# Tuning a nanobody against a YdhG-like protein

The starting design is a 120-residue nanobody that sets all three CDRs against its target, a YdhG-like domain-containing protein from Bacillota. Nothing here is measured: the structures and outcomes all come from computational prediction.

Target: MEGNKQVFRSIDEYILQFSPAVQEKLNGLRKLIKESAPDAEEKISWQMPTFVFHGNLVHFAAHKKHIGFYPGASGIDAFKDKLSQYKGSKGAVQFPLDEPLPDELIKEIVRFRVAENKTEAEKKLKKKK

Starting binder: DVQLVESGGGLVQPGGSLRLSCAASGDNPFIIFRGWYRQAPGKQRELVATIIGEVLTLYADSVKGRFTISRDNAKNTVYLQMNSLRPEDTAVYYCNAVLIGADLKPSEYWGQGTLVTVSS

In silico complex, binder last:
């Protein structure tokens, strides 16, 4: 749909729509992801900030009282013990806006996902030739 | 499985008001309501209002100042308050939502639609 593609063209555009306090948190999260996945590409998917590295890597989105972080099932499962204090689902976790982000945990999750996507891409390359 | 059920449509005179509701079946806290779309006879479906993170609301230019989107998280329901209705608002209104799967692939959901007719 043409309208869906016109809402946001970049993560910058997305972040600018929120209050300064929320922008600070979103930019902080974005920075942690960029540092942990320097080769990942930014885009907007389904009106959400998305990082791509050999496929979808992570999504994130602001909500009323939390940031939703979407590293996928493998990212959640691998870190479930450290994530137990947060509300979540099989593929998502909620970080409250009124608390500091767990910077080191986020970096660990993203690095895990980077390694996972890289391994899968290498397997597909060997299988193809 | 998620189902979206719209309600609140009907016949109204120009200048009138209606409130549309879209309720998601089940208690899924990770469904992401995207907003409301509408399709007038002979036209393509167009975005009316979007809600992102229960905080950010965006509107088509044709409805700004007249329509308000909101969400009740406890009821897993999104609303569209439509004021100062005009004949050109006549359309079937659809609710749209996404559920991000465990594999990071989204599943998109549409309601069945609710008809709004604005006529003298």

Numbering is sequential along each chain. CDR2 lies against target F8, Y14, F18 and K64, while CDR3 stretches from target W46 across M48, H59 and Y70 to A73. In CDR1, binder F30 rests near target S89. "The template" means the best design so far, on which each variant is built.

## 1. I32V, L56F

The I32V/L56F variant shows reduced predicted binding. In the template, binder I32 (CDR1) touches target M48, and binder L56 (CDR2) meets target Q17 and F18. One side chain shrinks and the other grows, so either could spoil the fit, but the variant cannot be placed reliably enough to tell.

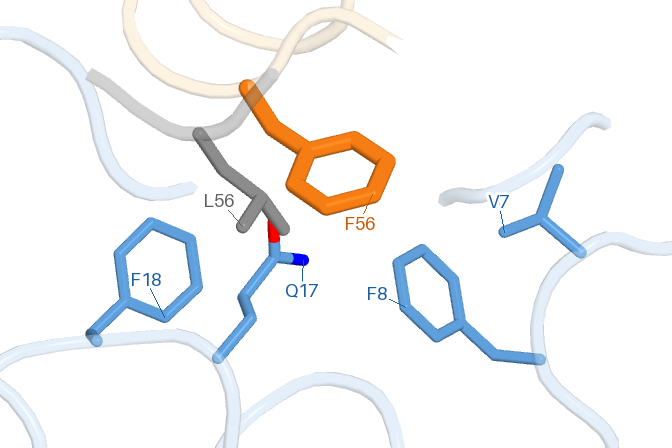
L56F near target V7, F8, Q17 and F18, with the old side chain gray, the new one orange and target residues blue. The close-ups each come from a single predicted structure, whose polar contacts are dashed; only those that persist from model to model count as bonds in the text.

## 2. L56A, L104N, P106R

After L56A, L104N and P106R, predicted affinity falls far below the template's. Two CDR3 contacts are at stake: binder L104 lies among target N56, H59, Y70, P71 and G72, and binder P106 leans on target W46. No dependable pose emerges, though giving up so much nonpolar surface is a plausible cost.

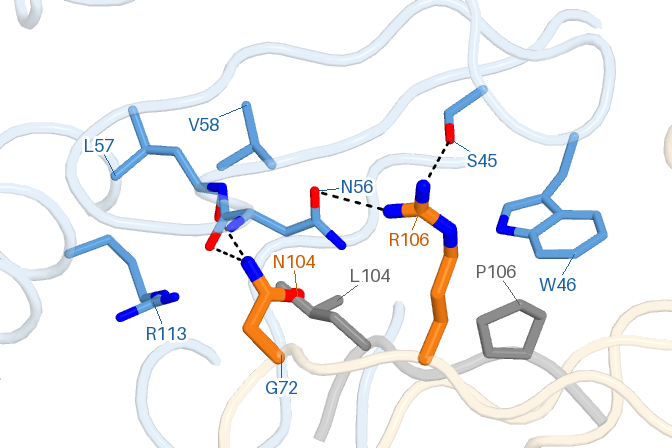
L104N and P106R with target W46, N56, L57 and G72.

## 3. F30D, E54H

F30D with E54H is probably neutral for predicted binding, and the template stays. Binder F30 covers target G88, S89, A92 and Q94, whereas aspartate hydrogen-bonds to S89. In CDR2, E54 bonds to the backbone of target K64, which histidine only grazes. Binder I100 also gains target H59, so gains and losses may cancel.

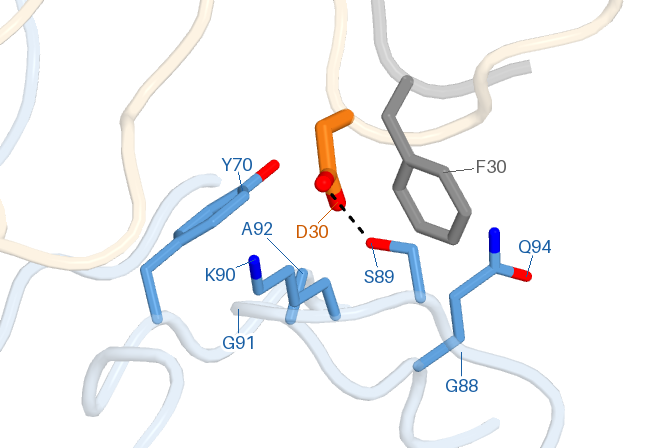
F30D beside target G88, S89, A92 and Q94.

## 4. F30L, R34N, G53E, E108M

The computed affinity conferred by F30L, R34N, G53E and E108M trails the template's. Binder R34 and E108 normally flank target W46, with R34 also bonding to target N4, and binder G53 pairs backbones with target K64. Any of these could be disturbed, but the new placement is too uncertain to assign blame.

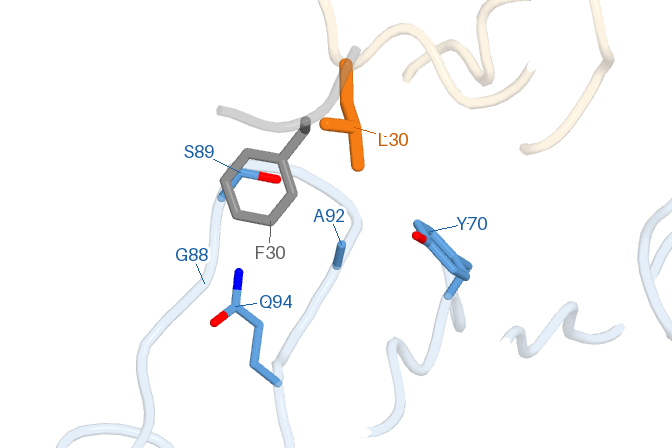
F30L beside target Y70, S89, A92 and Q94.

## 5. F30P, E54Q, P106R

The F30P/E54Q/P106R variant shows greatly reduced modelled binding. Without a trustworthy pose, I can only infer why. Proline may distort CDR1, and arginine again puts a long, charged side chain where binder P106 meets the ring of target W46. Glutamine at binder 54 could, in principle, still hydrogen-bond.

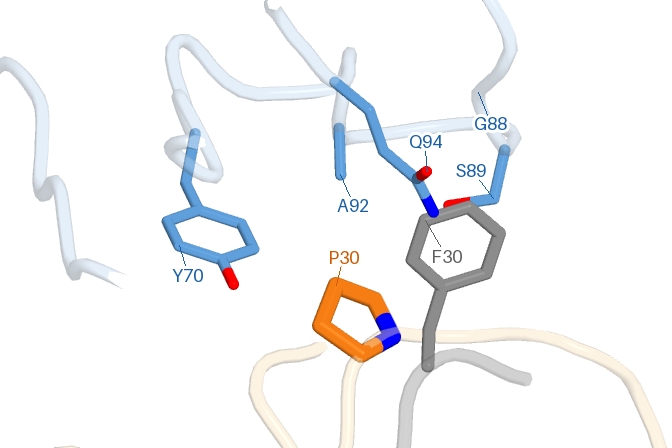
F30P near target G88, S89, A92 and Q94.

## 6. F30R, T50D, L56I, P106L

Following F30R, T50D, L56I and P106L, expected affinity drops sharply relative to the template. Binder T50 in CDR2 hydrogen-bonds to target Q47, and a charge there may be costly to bury. The other three changes all alter packing residues, and their new contacts are unresolved.

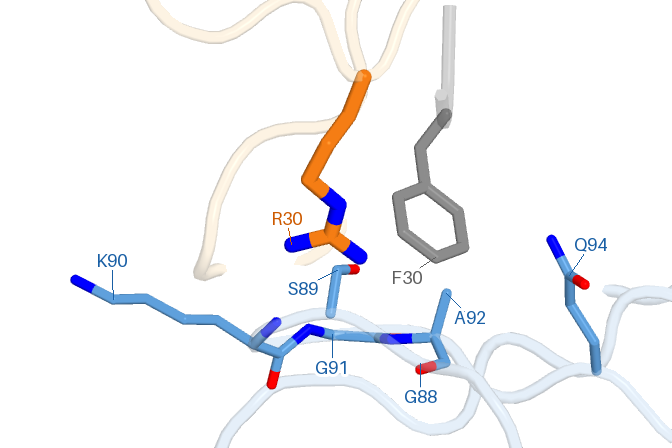
F30R, overlaid on the template's pose, near target S89, K90, A92 and Q94.

## 7. F30L, I100L, L104I

F30L, I100L and L104I together probably leave predicted binding unchanged, and the variant is not adopted. Binder L30 keeps target S89 and A92, and binder L100 keeps target M48 and Y70. Binder I104 trades target Y70 and G72 for L57 and a backbone hydrogen bond to H59, while binder R34 loses target N4. These hydrophobic swaps seem to preserve enough packing.

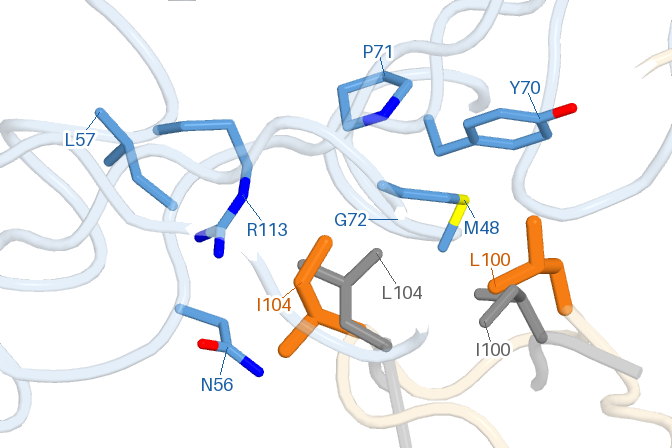
L104I and I100L among target M48, N56, L57, Y70 and P71.

## 8. T50R, L56Y, L58I, L104I

The predicted affinity with T50R, L56Y, L58I and L104I lags far behind the template's. Since variant 7 tolerates L104I, suspicion falls on CDR2, where the old residues meet target Q47, Q17, F18 and F8. Arginine and tyrosine may crowd that surface, although there is no reliable structure to check.

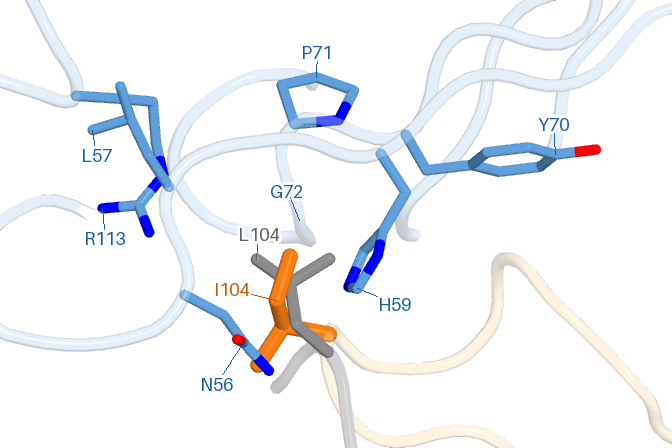
L104I among target N56, H59, Y70 and P71.

## 9. F30I, A102D

The F30I/A102D variant shows weaker computed binding. Binder A102 in CDR3 makes a backbone hydrogen bond with target A73, a close approach that may not suit a carboxylate. Isoleucine also removes the aromatic ring beside target S89. The pose is uncertain, leaving both explanations open.

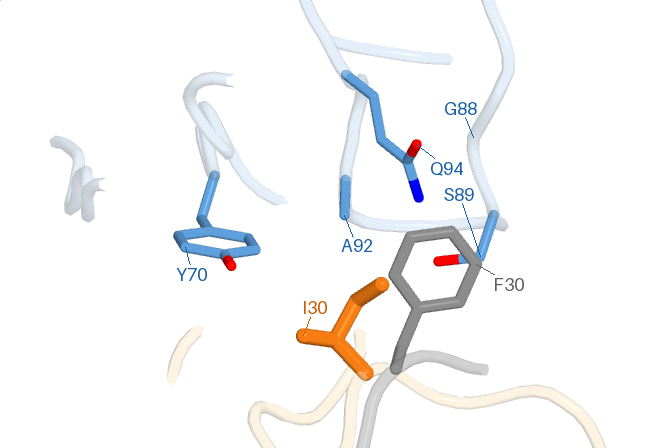
F30I near target G88, S89, A92 and Q94.

## 10. R34S, T50I, L56Q, V98A

With R34S, T50I, L56Q and V98A, predicted affinity decreases against the template. Binder R34 and V98 both touch target W46, and both get shorter. Isoleucine lacks a hydroxyl to offer target Q47, and glutamine brings polarity beside target F18. These are plausible costs only, as the variant docks ambiguously.

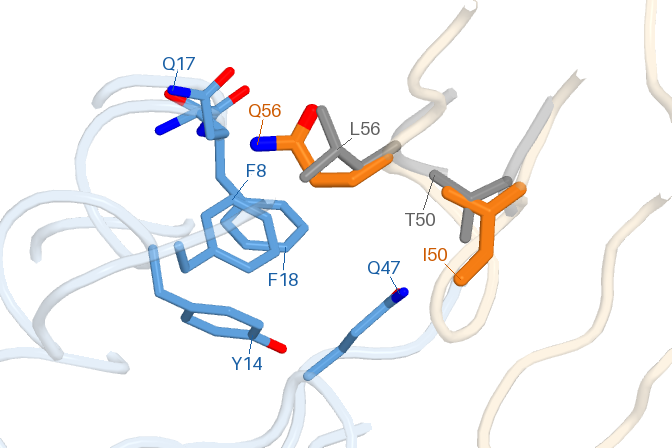
L56Q and T50I, overlaid on the template's pose, with target Y14, Q17, F18 and Q47.

## 11. F30N, E54I

F30N plus E54I probably makes a weaker binder, going by the prediction. Asparagine offers less packing surface around target A92, and an isoleucine side chain cannot replace glutamate's bond to the target K64 backbone. The new contacts cannot be read with confidence.

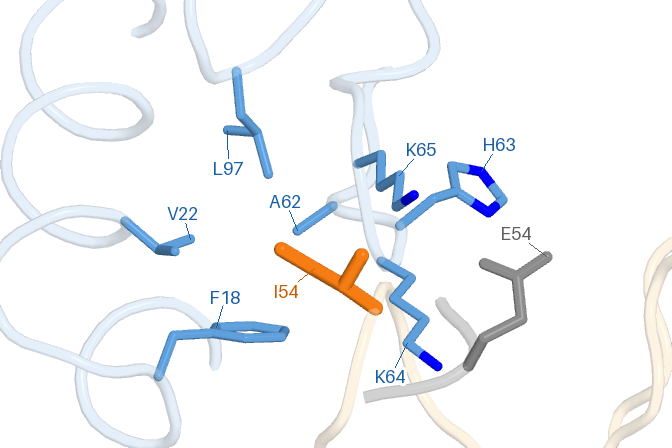
E54I, overlaid on the template's pose, near target A62, H63, K64 and K65.

## 12. T50H, E54V

The modelled affinity conferred by T50H and E54V falls short of the template's. Both replace CDR2 residues that hydrogen-bond to the target, at Q47 and K64 respectively. Histidine may be too bulky and valine has no polar group, but no firm pose confirms this. The starting design remains the template.

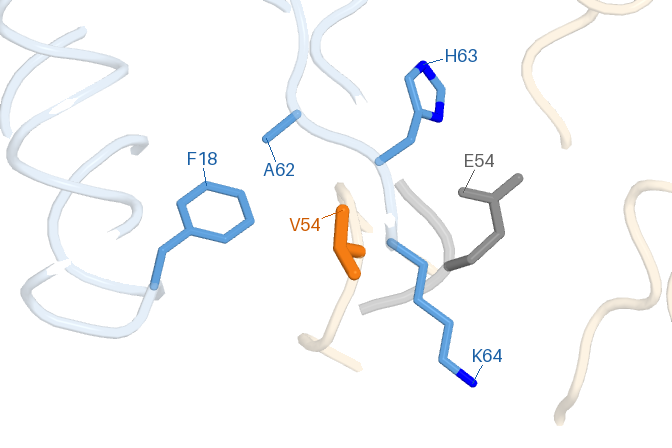
E54V near target F18, A62, H63 and K64.

## 13. G53T, P106F

The G53T/P106F variant shows greatly improved predicted binding and becomes the template. Binder T53 exchanges glycine's backbone bond with target K64 for a hydrogen bond to the target A62 backbone and contact with H63. Where proline meets only target W46, binder F106 also reaches target strand residues S45 and H59, suggesting that a ring fills this site better.

The pose shifts too. Binder F33, V55 and I100 gain target Q47, H63 and H59 respectively. Binder R34 lets go of target N4 and W46, and binder T50 loses its bond to target Q47. Neither change can take the credit alone.

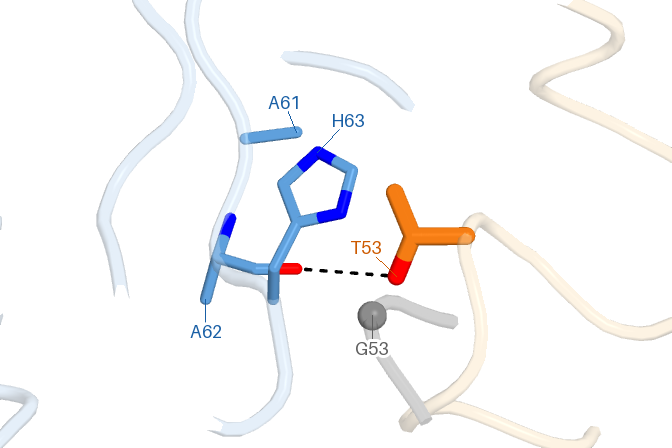
G53T beside target A61, A62 and H63.

## 14. F33I, I100L, F106W

Following F33I, I100L and F106W, predicted affinity rises above the template's, and all three carry forward. In CDR1, I33 keeps target W46 but drops Q47. Binder L100 retains target H59 and Y70, while binder W106 adds target M48. That extra nonpolar contact may outweigh binder L104 losing target L57 and its backbone bond to H59.

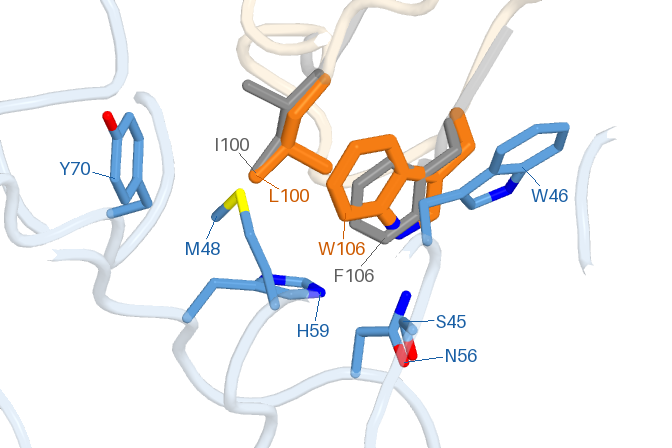
F106W and I100L among target S45, W46, M48, H59 and Y70.

## 15. E54D, L58I, A102G, W106F

E54D, L58I, A102G and W106F probably give a better binder, as computed, and this becomes the template. Binder D54 loses a hydrogen bond to target H63 but keeps the one to the K64 backbone. Binder I58 touches target F8 as well as V7. Binder G102 gives up target K90 while holding its backbone bond with A73.

Binder F106 reaches the same residues as tryptophan, and binder L104 recovers target L57 and the H59 bond. The smaller ring or the flexible glycine may let CDR3 settle better. Binder L56 meanwhile loses target F18.

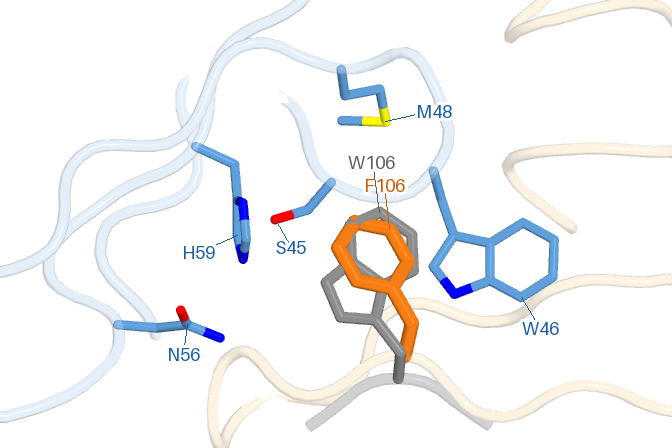
W106F among target S45, W46, M48, N56 and H59.

## 16. I33D, T53V, G102A

The expected affinity conferred by I33D, T53V and G102A trails the template's, so none is kept. Binder D33 only brushes target W46 and Q47, where isoleucine sits against W46. Binder V53 touches target A61 and H63 but lacks threonine's hydroxyl and its bond to A62, and neighbouring binder D54 loses target H63 and K64. Added packing elsewhere, including binder A102 on target K90, apparently does not compensate.

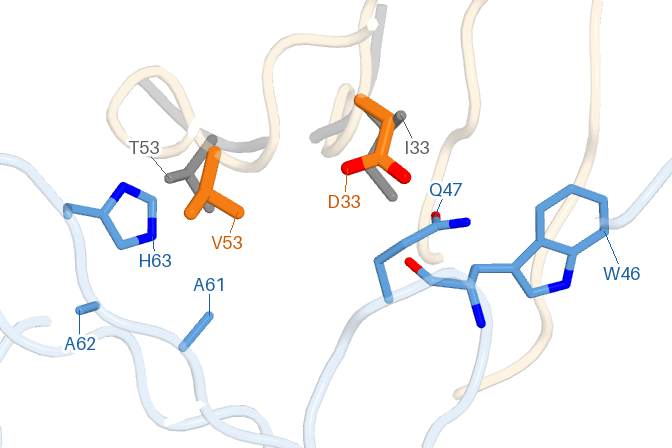
T53V and I33D with target W46, Q47, A61, A62 and H63.

## What this target wants

The best design is variant 15, with a confidently modelled interface and far better predicted binding than the start. It carries F33I, G53T, E54D, L58I, I100L, A102G and P106F.

Final binder: DVQLVESGGGLVQPGGSLRLSCAASGDNPFIIIRGWYRQAPGKQRELVATIITDVLTIYADSVKGRFTISRDNAKNTVYLQMNSLRPEDTAVYYCNAVLLGGDLKFSEYWGQGTLVTVSS

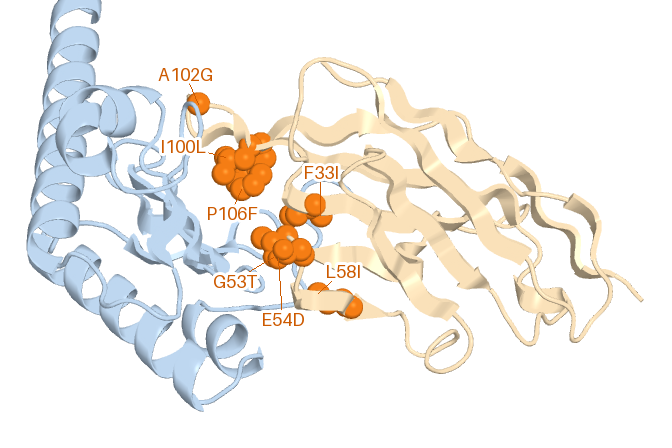
The final complex, with the target pale blue, the binder pale orange and side chains that differ from the start as orange spheres.

The predictions favor an aromatic residue at binder 106, facing target S45, W46, M48 and H59, and phenylalanine is large enough. Aliphatic side chains support it: binder I33 and V98 against target W46, and binder I32, L100 and L104 across target M48, Y70 and H59. A small residue at binder 102 suits the backbone bond with target A73.

In CDR2, they favor short hydrogen-bonding side chains at 53 and 54, aimed at the backbone of target A62 and K64. Nonpolar residues at binder 55, 56 and 58 then cover target V7, F8, Y14 and F18.

They disfavor variants with arginine at binder 106, aliphatic residues at 54, or replacements for T50 or L56, all tested on the starting design. Every variant combines changes, so these preferences are inferences about individual positions.